# Mutating a nanobody against a Caudoviricetes helix-turn-helix protein

The target was a helix-turn-helix DNA binding domain protein from Caudoviricetes.

Target sequence, possibly a single domain: MTVREKRIPLSPRLALDQFKEVWGDGYLLGDIATKLTCIEFEAMADLLLAIGVDERTIEAFEDDHSEGDDCGDMHCRCGDTDCIEERTKA

Starting nanobody, numbered sequentially along the chain: DVQLQASGGGSVQAGGSLRLSCVASQNISNFKSVGWYRQVPGSQRERVALIEYGIIKYAGSVEGRFTISRDNAKNSIYLQMNNLKPEDSAVYYCRARDYNKYWGQGTQVTVSS

Structure prediction before any mutation:
């Protein structure tokens, strides 16, 4: 029988510091960017910004994410007029 | 691997109704996003309706006429299309997402005036 040891979490402050250091990485973010839905991307991008990840890193993350969007999705960047209208409305 | 089977298309007079169904090969409660897209030949496939994390969005052109729903017990995603117009004629595809994106084969909707 295998006993699973419980993970010991960092304090909230240390956890945020480690998350910023690890996930403020353009290569790591790029690996997941197209796999996120628009809501998942927005939540991650907002958190990264709030904890102080460099804005250029977040912009690159958005650029990579947009490659995975279909027409009418929030972050699609195609030039189609109907798509532009849909993705710019509230 | 996930398979999606769309059905329910057909020919209808303008003002008519159709209900599209999409059946998934696995439990759709595992998907973060489910939706319907449509494509007219020569154009890009475009979003018609989407459910993502419980938030529902529609294309402006289907305002108040179309309703997306899901039935997790039946592993099915539906699109109720009311007051159909000729410009709604297209091949309709269901899409589901986890970390991957999955498409159905499409079902033809033809609306005659």
């Amino acid at each position: 029988m295998t006993v699973r040891e419980k993970r010991i979490p960092l304090s909230p402050r240390l956890a945020l510091d480690q998350f910023k250091e690890v996930w403020g990485d353009g290569y790591l973010l790029g690996d997941i960017a197209t796999k996120l839905t628009c809501i998942e991307f927005e939540a991650m991008a907002d958190l990264l910004l709030a904890i102080g990840v460099d804005e250029r890193t977040i912009e690159a993350f958005e650029d990579d994410h947009s490659e995975g969007d279909d027409c009418g999705d929030m972050h699609c960047r195609c030039g189609d007029t109907d798509c532009i209208e849909e993705r710019t409305k509230a | 691997d996930v398979q999606l089977q769309a059905s329910g298309g057909g020919s209808v007079q303008a003002g008519g109704s159709l209900r599209l169904s999409c059946v998934a090969s696995q439990n759709i409660s595992n998907f973060k996003s489910v939706g319907w897209y449509r494509q007219v030949p020569g154009s890009q496939r475009e979003r018609v309706a989407l459910i993502e994390y419980g938030i529902i969005k529609y294309a402006g052109s289907v305002e108040g006429r179309f309703t997306i729903s899901r039935d997790n017990a039946k592993n099915s995603i539906y699109l109720q299309m009311n007051n159909l117009k000729p410009e709604d004629s297209a091949v309709y595809y269901c899409r589901a997402r986890d970390y991957n994106k999955y498409w159905g084969q499409g079902t033809q909707v033809t609306v005659s005036s």

All structures and binding effects described here were predicted by computation, and none was measured.

1. The first mutant, p.Tyr53Arg/p.Arg97Asp, added a positive charge to the binder's CDR2 loop and reversed one in CDR3. The starting nanobody had no reliable placement on the target, so the old residues had no assignable contacts. Computed binding went down. The mutant could not be placed either, leaving no structural explanation.

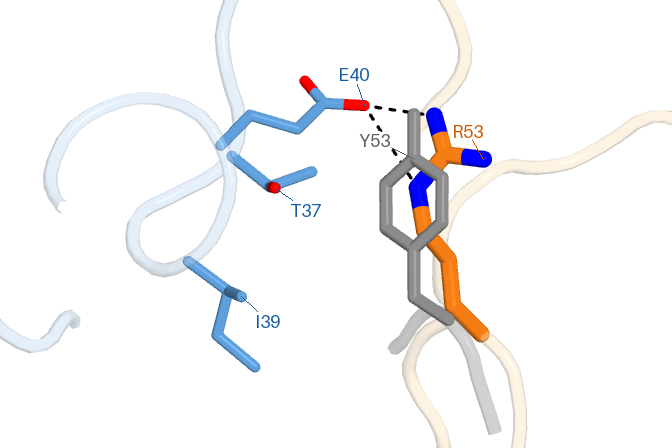
The binder's p.Tyr53Arg, with the old side chain in gray, the new one in orange, and target Thr37, Ile39 and Glu40 in blue. In every panel, a dashed line is a polar contact in that particular model; only those that persist from model to model count as bonds in the text.

2. Again from the starting sequence, p.Tyr53Leu/p.Ala59Leu put leucine at two CDR2 positions whose partners were unknown. The pair was predicted to diminish binding. The binding mode remained uncertain, so neither hydrophobic substitution could be tied to a particular interaction.

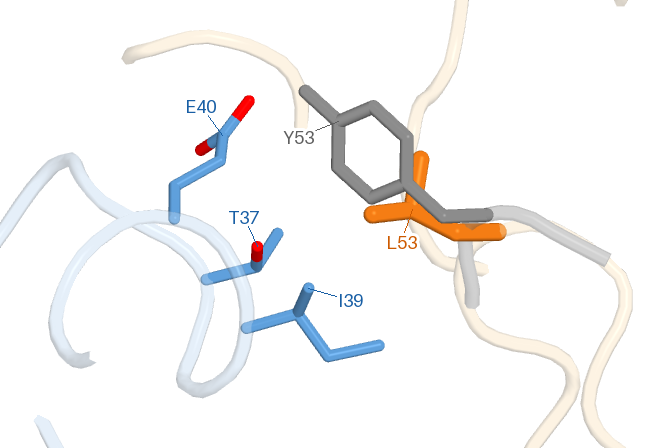
The p.Tyr53Leu mutation beside target Thr37, Ile39 and Glu40.

3. The single mutation p.Tyr99Arg replaced a CDR3 aromatic residue that had no dependable contacts. It was predicted to boost binding greatly, and the mutant became the working design. The nanobody now had a defined placement, with its Arg99 hydrogen-bonding to the backbone of target Lys35 and forming a salt bridge with target Glu40. Arginine's long reach and charged, hydrogen-donating tip probably let it serve both partners at once.

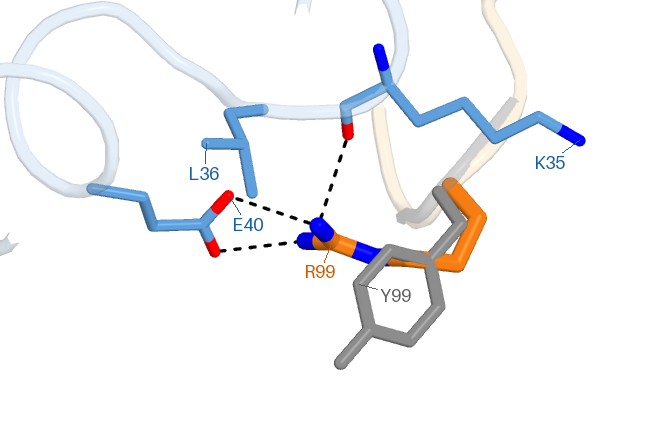
The p.Tyr99Arg mutation with target Lys35, Leu36 and Glu40.

4. In p.Arg95Lys/p.Arg99Lys, two CDR3 residues changed shape but kept their charge. Binder Arg95 had formed salt bridges with target Asp70 and Asp73, while Arg99 had held target Lys35 and Glu40. Computed binding went down sharply, and no convincing complex emerged. Positive charge alone was apparently insufficient at one or both positions.

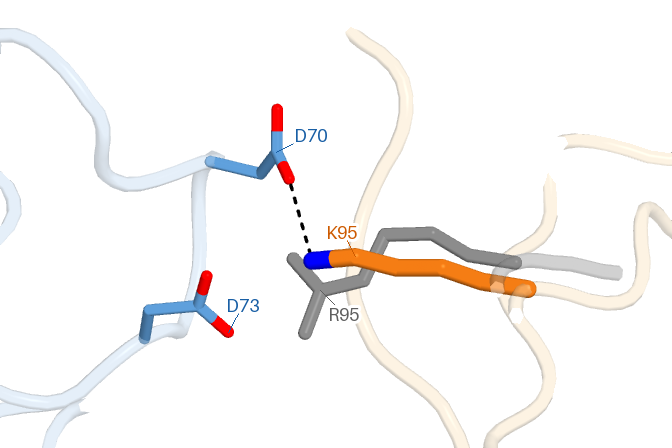
The p.Arg95Lys mutation with target Asp70 and Asp73.

5. Next came p.Tyr53Arg/p.Arg99Phe. Binder Tyr53 had rested against target Ile39 and Glu40, hydrogen-bonding to the same glutamate that paired with binder Arg99. The mutant was predicted to bind far more weakly and lost its defined placement. Disturbing both partners of that glutamate may have been responsible, though the two effects could not be separated.

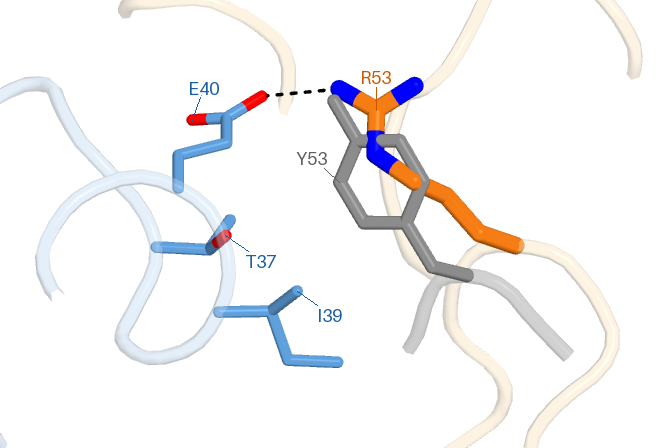
The p.Tyr53Arg mutation near target Thr37, Ile39 and Glu40.

6. The mutant p.Ser33Leu/p.Lys101Arg altered a CDR1 serine that grazed target Thr37 and a CDR3 lysine that bonded to the target's Gly68 backbone and Asp70 side chain. Computed binding went down. Leu33 settled against target Thr37, but Arg101 lost the lysine's contacts and sat near the like-charged target Lys35. Target Asp70 also traded its salt bridge with binder Arg95 for one with binder Arg45. This rearrangement of charges may have outweighed the added packing.

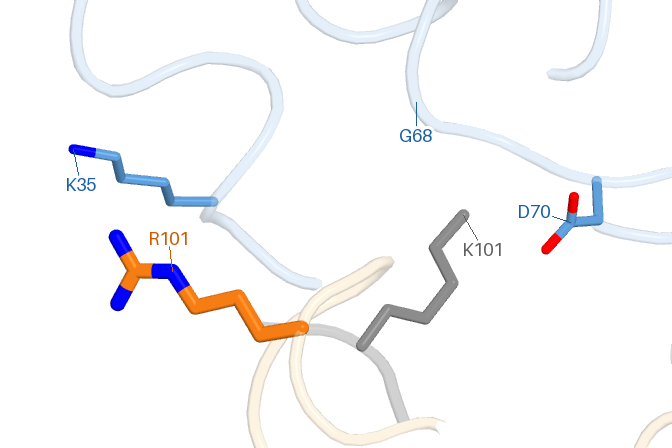
The p.Lys101Arg mutation with target Lys35, Gly68 and Asp70.

7. With p.Lys57Arg/p.Arg99Tyr, a CDR2 lysine at the edge of target Met74 became arginine, and the arginine holding target Lys35 and Glu40 reverted to tyrosine. The combination was predicted to diminish binding. Arg57 stayed peripheral, and Tyr99 only brushed target Lys35. Binder Lys32 picked up a salt bridge to target Glu40, which apparently did not make up for the missing Arg99.

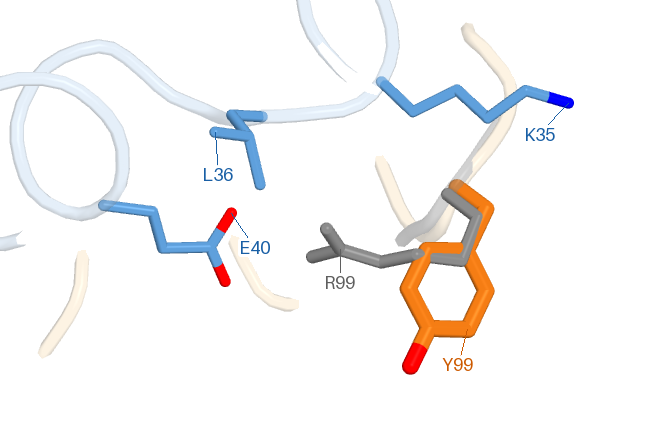
The p.Arg99Tyr mutation beside target Lys35, Leu36 and Glu40.

8. The pair p.Arg95Thr/p.Lys101Gln put neutral polar groups in place of two binder residues that shared target Asp70 and also reached target Asp73 and Gly68, respectively. Computed binding went down steeply, and the nanobody could no longer be placed reliably. This acidic stretch of the target probably needed positive partners.

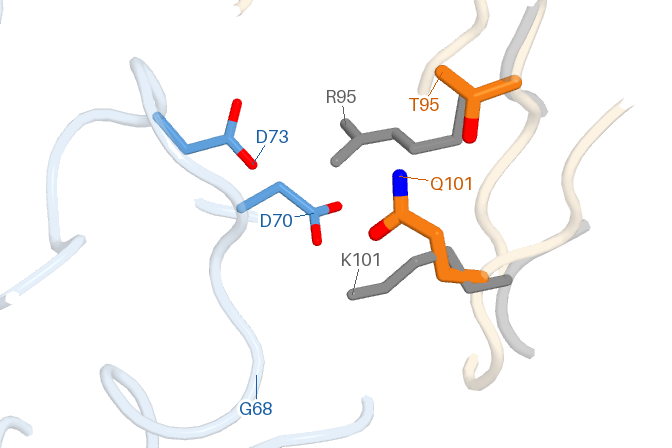
The p.Arg95Thr/p.Lys101Gln mutant laid onto the working design's pose, with target Gly68, Asp70 and Asp73.

9. In CDR2, p.Glu52Asp/p.Ala59Arg shortened one side chain and lengthened another. Binder Glu52 had hydrogen-bonded to target Thr37 and the backbone of Cys38 and Ile39, while Ala59 had scarcely reached target Glu86. The mutant was predicted to bind more tightly, and both mutations joined the working design. Asp52 kept those hydrogen bonds, and Arg59 formed a salt bridge with target Asp82 while lying against Glu86. Binder Tyr58 also gained a backbone hydrogen bond to target Lys89. The new charge pair and a less flexible acid were both plausible contributors, but neither was tested alone.

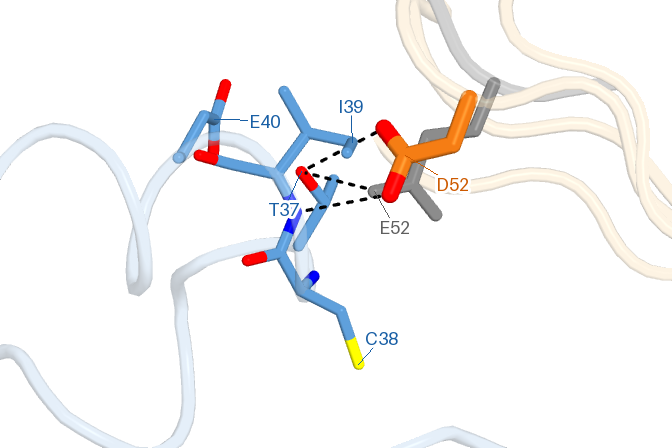
The p.Glu52Asp mutation with target Thr37, Cys38, Ile39 and Glu40.

10. On its own, p.Arg95Leu swapped the binder arginine bridging target Asp70 and Asp73 for a hydrophobic residue. Computed binding went down. Leu95 found no consistent partner on the target, presumably because a shorter, uncharged side chain had little to offer two carboxylates.

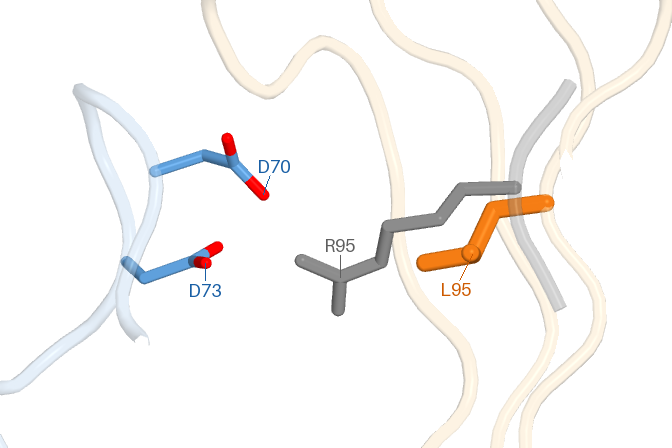
The p.Arg95Leu mutation near target Asp70 and Asp73.

11. The mutant p.Ile55Arg/p.Lys101Arg changed a CDR2 isoleucine that leaned on target Ile39 and the lysine that held target Gly68 and Asp70. It was predicted to bind much more weakly. Yet Arg55 still met target Ile39, and Arg101 kept both the hydrogen bond and the salt bridge, although binder Tyr37 lost its packing against target Asp73. A charge beside a hydrophobic residue may have been costly, but the contacts did not explain so large a drop.

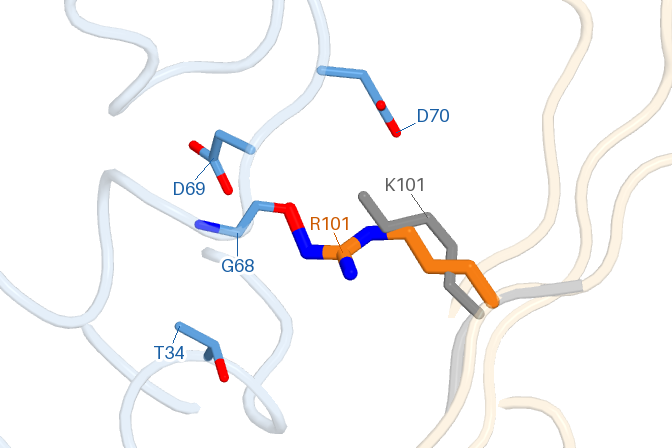
The p.Lys101Arg mutation among target Thr34, Gly68, Asp69 and Asp70.

12. With p.Arg99Lys, the only change was to the binder residue linking the target's Lys35 backbone and Glu40. It was predicted to diminish binding. Lys99 made neither bond and merely skimmed target Lys35. Since the charge was unchanged, arginine's length and broad guanidinium group were the likely requirements.

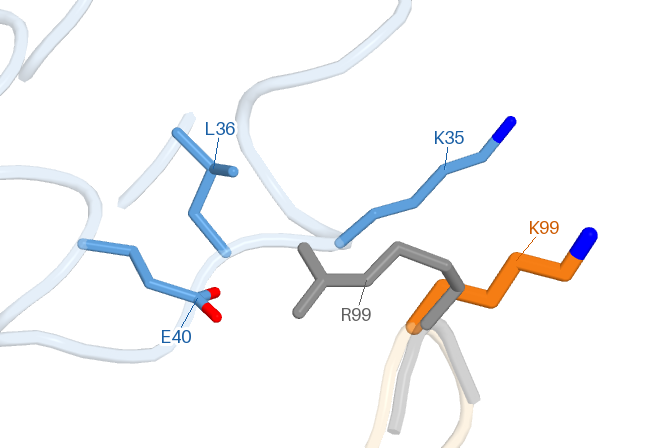
The p.Arg99Lys mutation with target Lys35, Leu36 and Glu40.

13. The mutation p.Arg97Tyr replaced a CDR3 arginine that hydrogen-bonded to the backbone of target Thr34 and Leu36. Computed binding went down markedly. Tyr97 preserved those bonds and added packing against target Lys35 and Thr37, while binder Tyr58 lost its bond to target Lys89. The local contacts gave no clear reason, though losing a positive charge against an acidic target may have mattered.

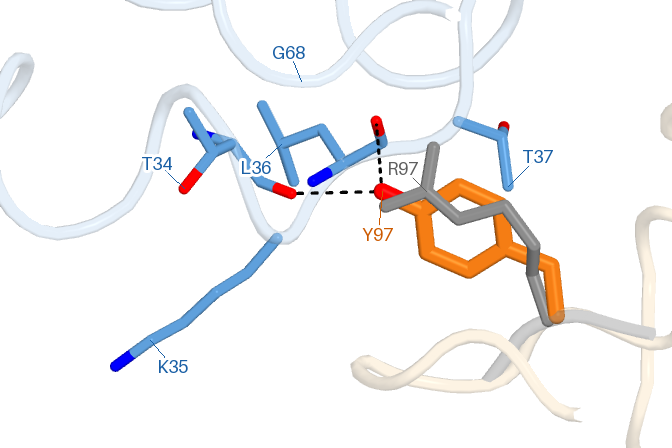
The p.Arg97Tyr mutation with target Thr34, Lys35, Leu36, Thr37 and Gly68.

14. In p.Arg97Tyr/p.Arg99Trp, aromatic rings replaced the two arginines that together held the target backbone from Thr34 to Leu36, along with Glu40. The mutant was predicted to bind far more weakly. Tyr97 bonded along that backbone and Trp99 lay against target Ile32, Lys35 and Leu36, but the salt bridge from position 99 was gone. Broader packing seemed a poor substitute for the charged groups.

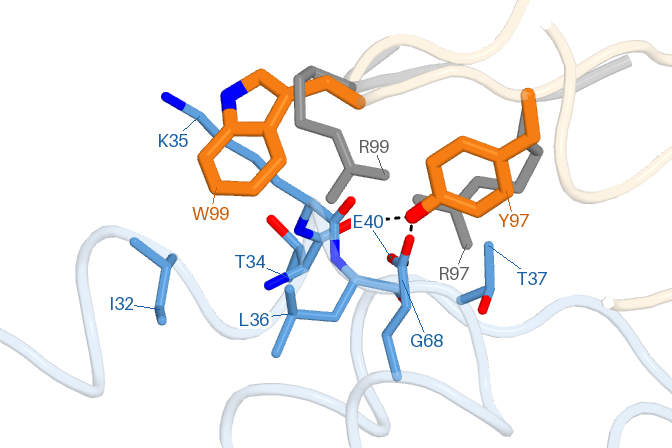
The p.Arg97Tyr/p.Arg99Trp mutations with target Ile32, Thr34 through Thr37, Glu40 and Gly68.

15. The pair p.Tyr53Trp/p.Arg97Lys enlarged the ring resting on target Ile39 and Glu40 and shortened the residue bonded to target Thr34 and Leu36. Computed binding went up, and this became the working design. Trp53 retained the packing and the hydrogen bond to target Glu40. Lys97 kept the bond to target Thr34, gave up the one to Leu36 and leaned on Thr37. The larger ring may have covered its patch better while lysine preserved the charge, but the gain belonged to the pair.

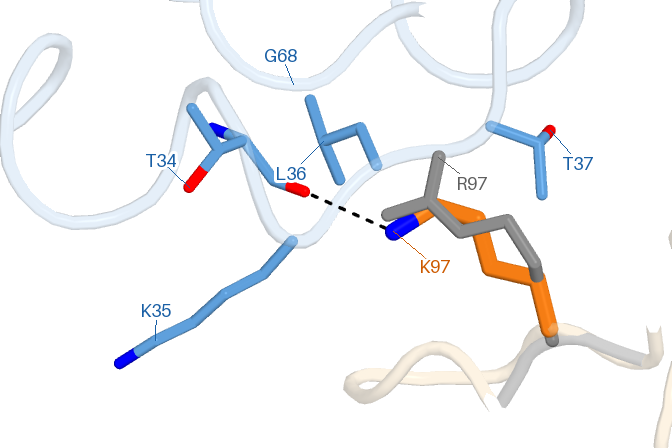
The p.Arg97Lys mutation with target Thr34, Lys35, Leu36, Thr37 and Gly68.

16. Next, p.Arg99Phe exchanged the binder's partner for target Lys35 and Glu40 for a nonpolar ring. The mutant was predicted to bind more weakly. Phe99 rested against target Lys35, but its side chain could supply neither the hydrogen bond nor the salt bridge, which likely accounted for the loss.

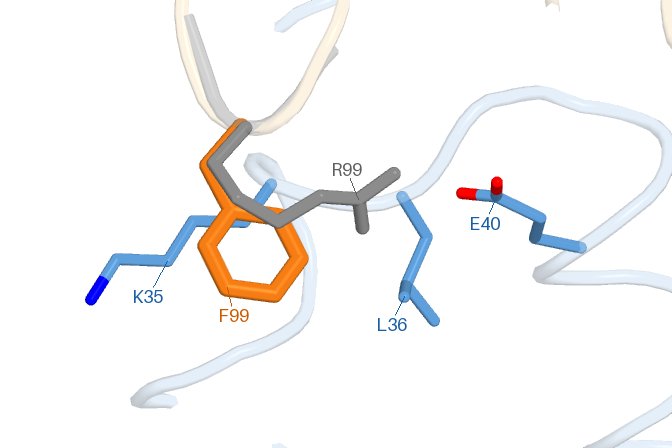
The p.Arg99Phe mutation beside target Lys35, Leu36 and Glu40.

17. The mutant p.Arg99Asn/p.Lys101Phe neutralized two CDR3 residues, one bonded to target Lys35 and Glu40 and the other to target Gly68 and Asp70. It was predicted to diminish binding severely. No trustworthy arrangement of the complex remained, perhaps because salt bridges to two separate acidic sites vanished together.

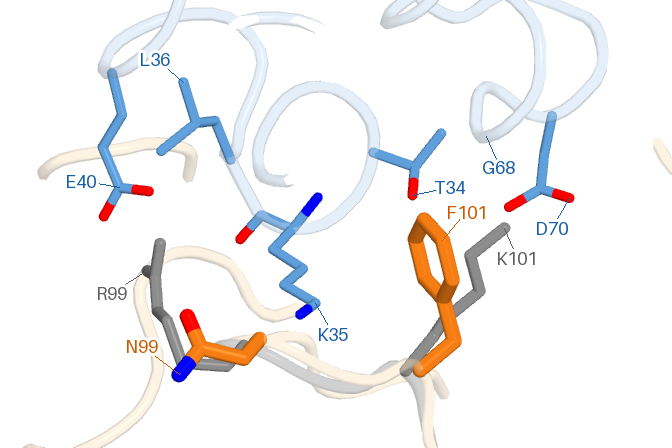
The p.Arg99Asn/p.Lys101Phe mutant laid onto the working design's pose, with target Thr34, Lys35, Leu36, Glu40, Gly68 and Asp70.

18. In p.Arg59Asn/p.Arg99Val, smaller neutral residues replaced the arginines paired with target Asp82 and Glu40. Computed binding went down substantially. Asn59 still touched target Glu86 and Val99 touched target Lys35, but both salt bridges disappeared. Their combined loss was the probable cause.

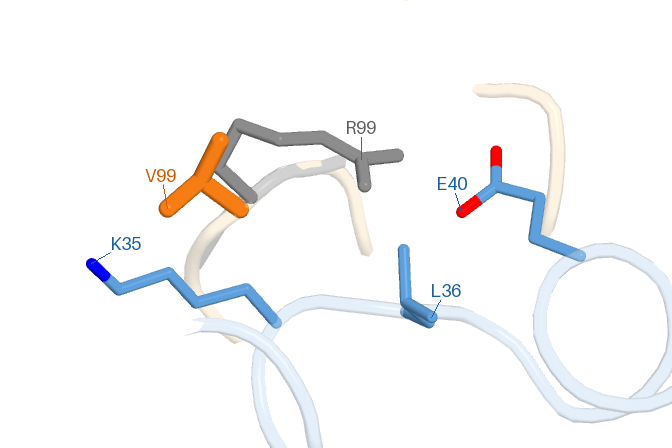
The p.Arg99Val mutation with target Lys35, Leu36 and Glu40.

The best design overall was mutant 15, carrying p.Glu52Asp/p.Tyr53Trp/p.Ala59Arg/p.Arg97Lys/p.Tyr99Arg. It was predicted to bind far more tightly than the starting nanobody, with a confidently modelled interface.

Its sequence was: DVQLQASGGGSVQAGGSLRLSCVASQNISNFKSVGWYRQVPGSQRERVALIDWGIIKYRGSVEGRFTISRDNAKNSIYLQMNNLKPEDSAVYYCRAKDRNKYWGQGTQVTVSS

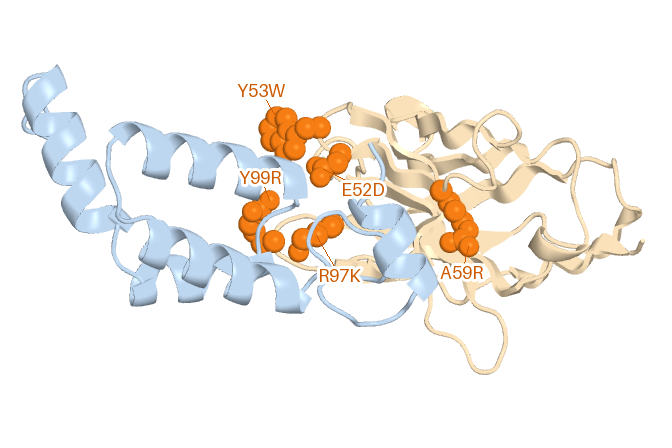
The final complex, with the target in pale blue, the binder in pale orange and side chains that differ from the start as orange spheres.

The predictions favored a binder that met this target's acidic residues with well-placed positive side chains. The clearest preference was for arginine at binder position 99, reaching the target's Lys35 backbone and Glu40, where even lysine fell short. Binder Arg95 and Lys101 served the target's Asp70 region, and Arg59 paired with target Asp82. Binder position 97 accommodated arginine or, alongside Trp53, lysine.

Around target Thr37 to Glu40, the favored CDR2 offered an acid at 52 to accept hydrogen bonds, a hydrogen-bonding aromatic at 53 and isoleucine at 55. The binder's unmutated framework contributed too: Tyr37 and Trp103 lay against target Asp70, while Arg47 bonded to the target's Cys71 and Gly72 backbone and paired with Glu86.

The predictions argued against replacing binder Arg99, neutralizing Arg95 or putting tyrosine at 97. Every mutant that changed binder Lys101 also fared worse, though each carried a second mutation. Above all, they disfavored trading a charged interaction for extra hydrophobic contact.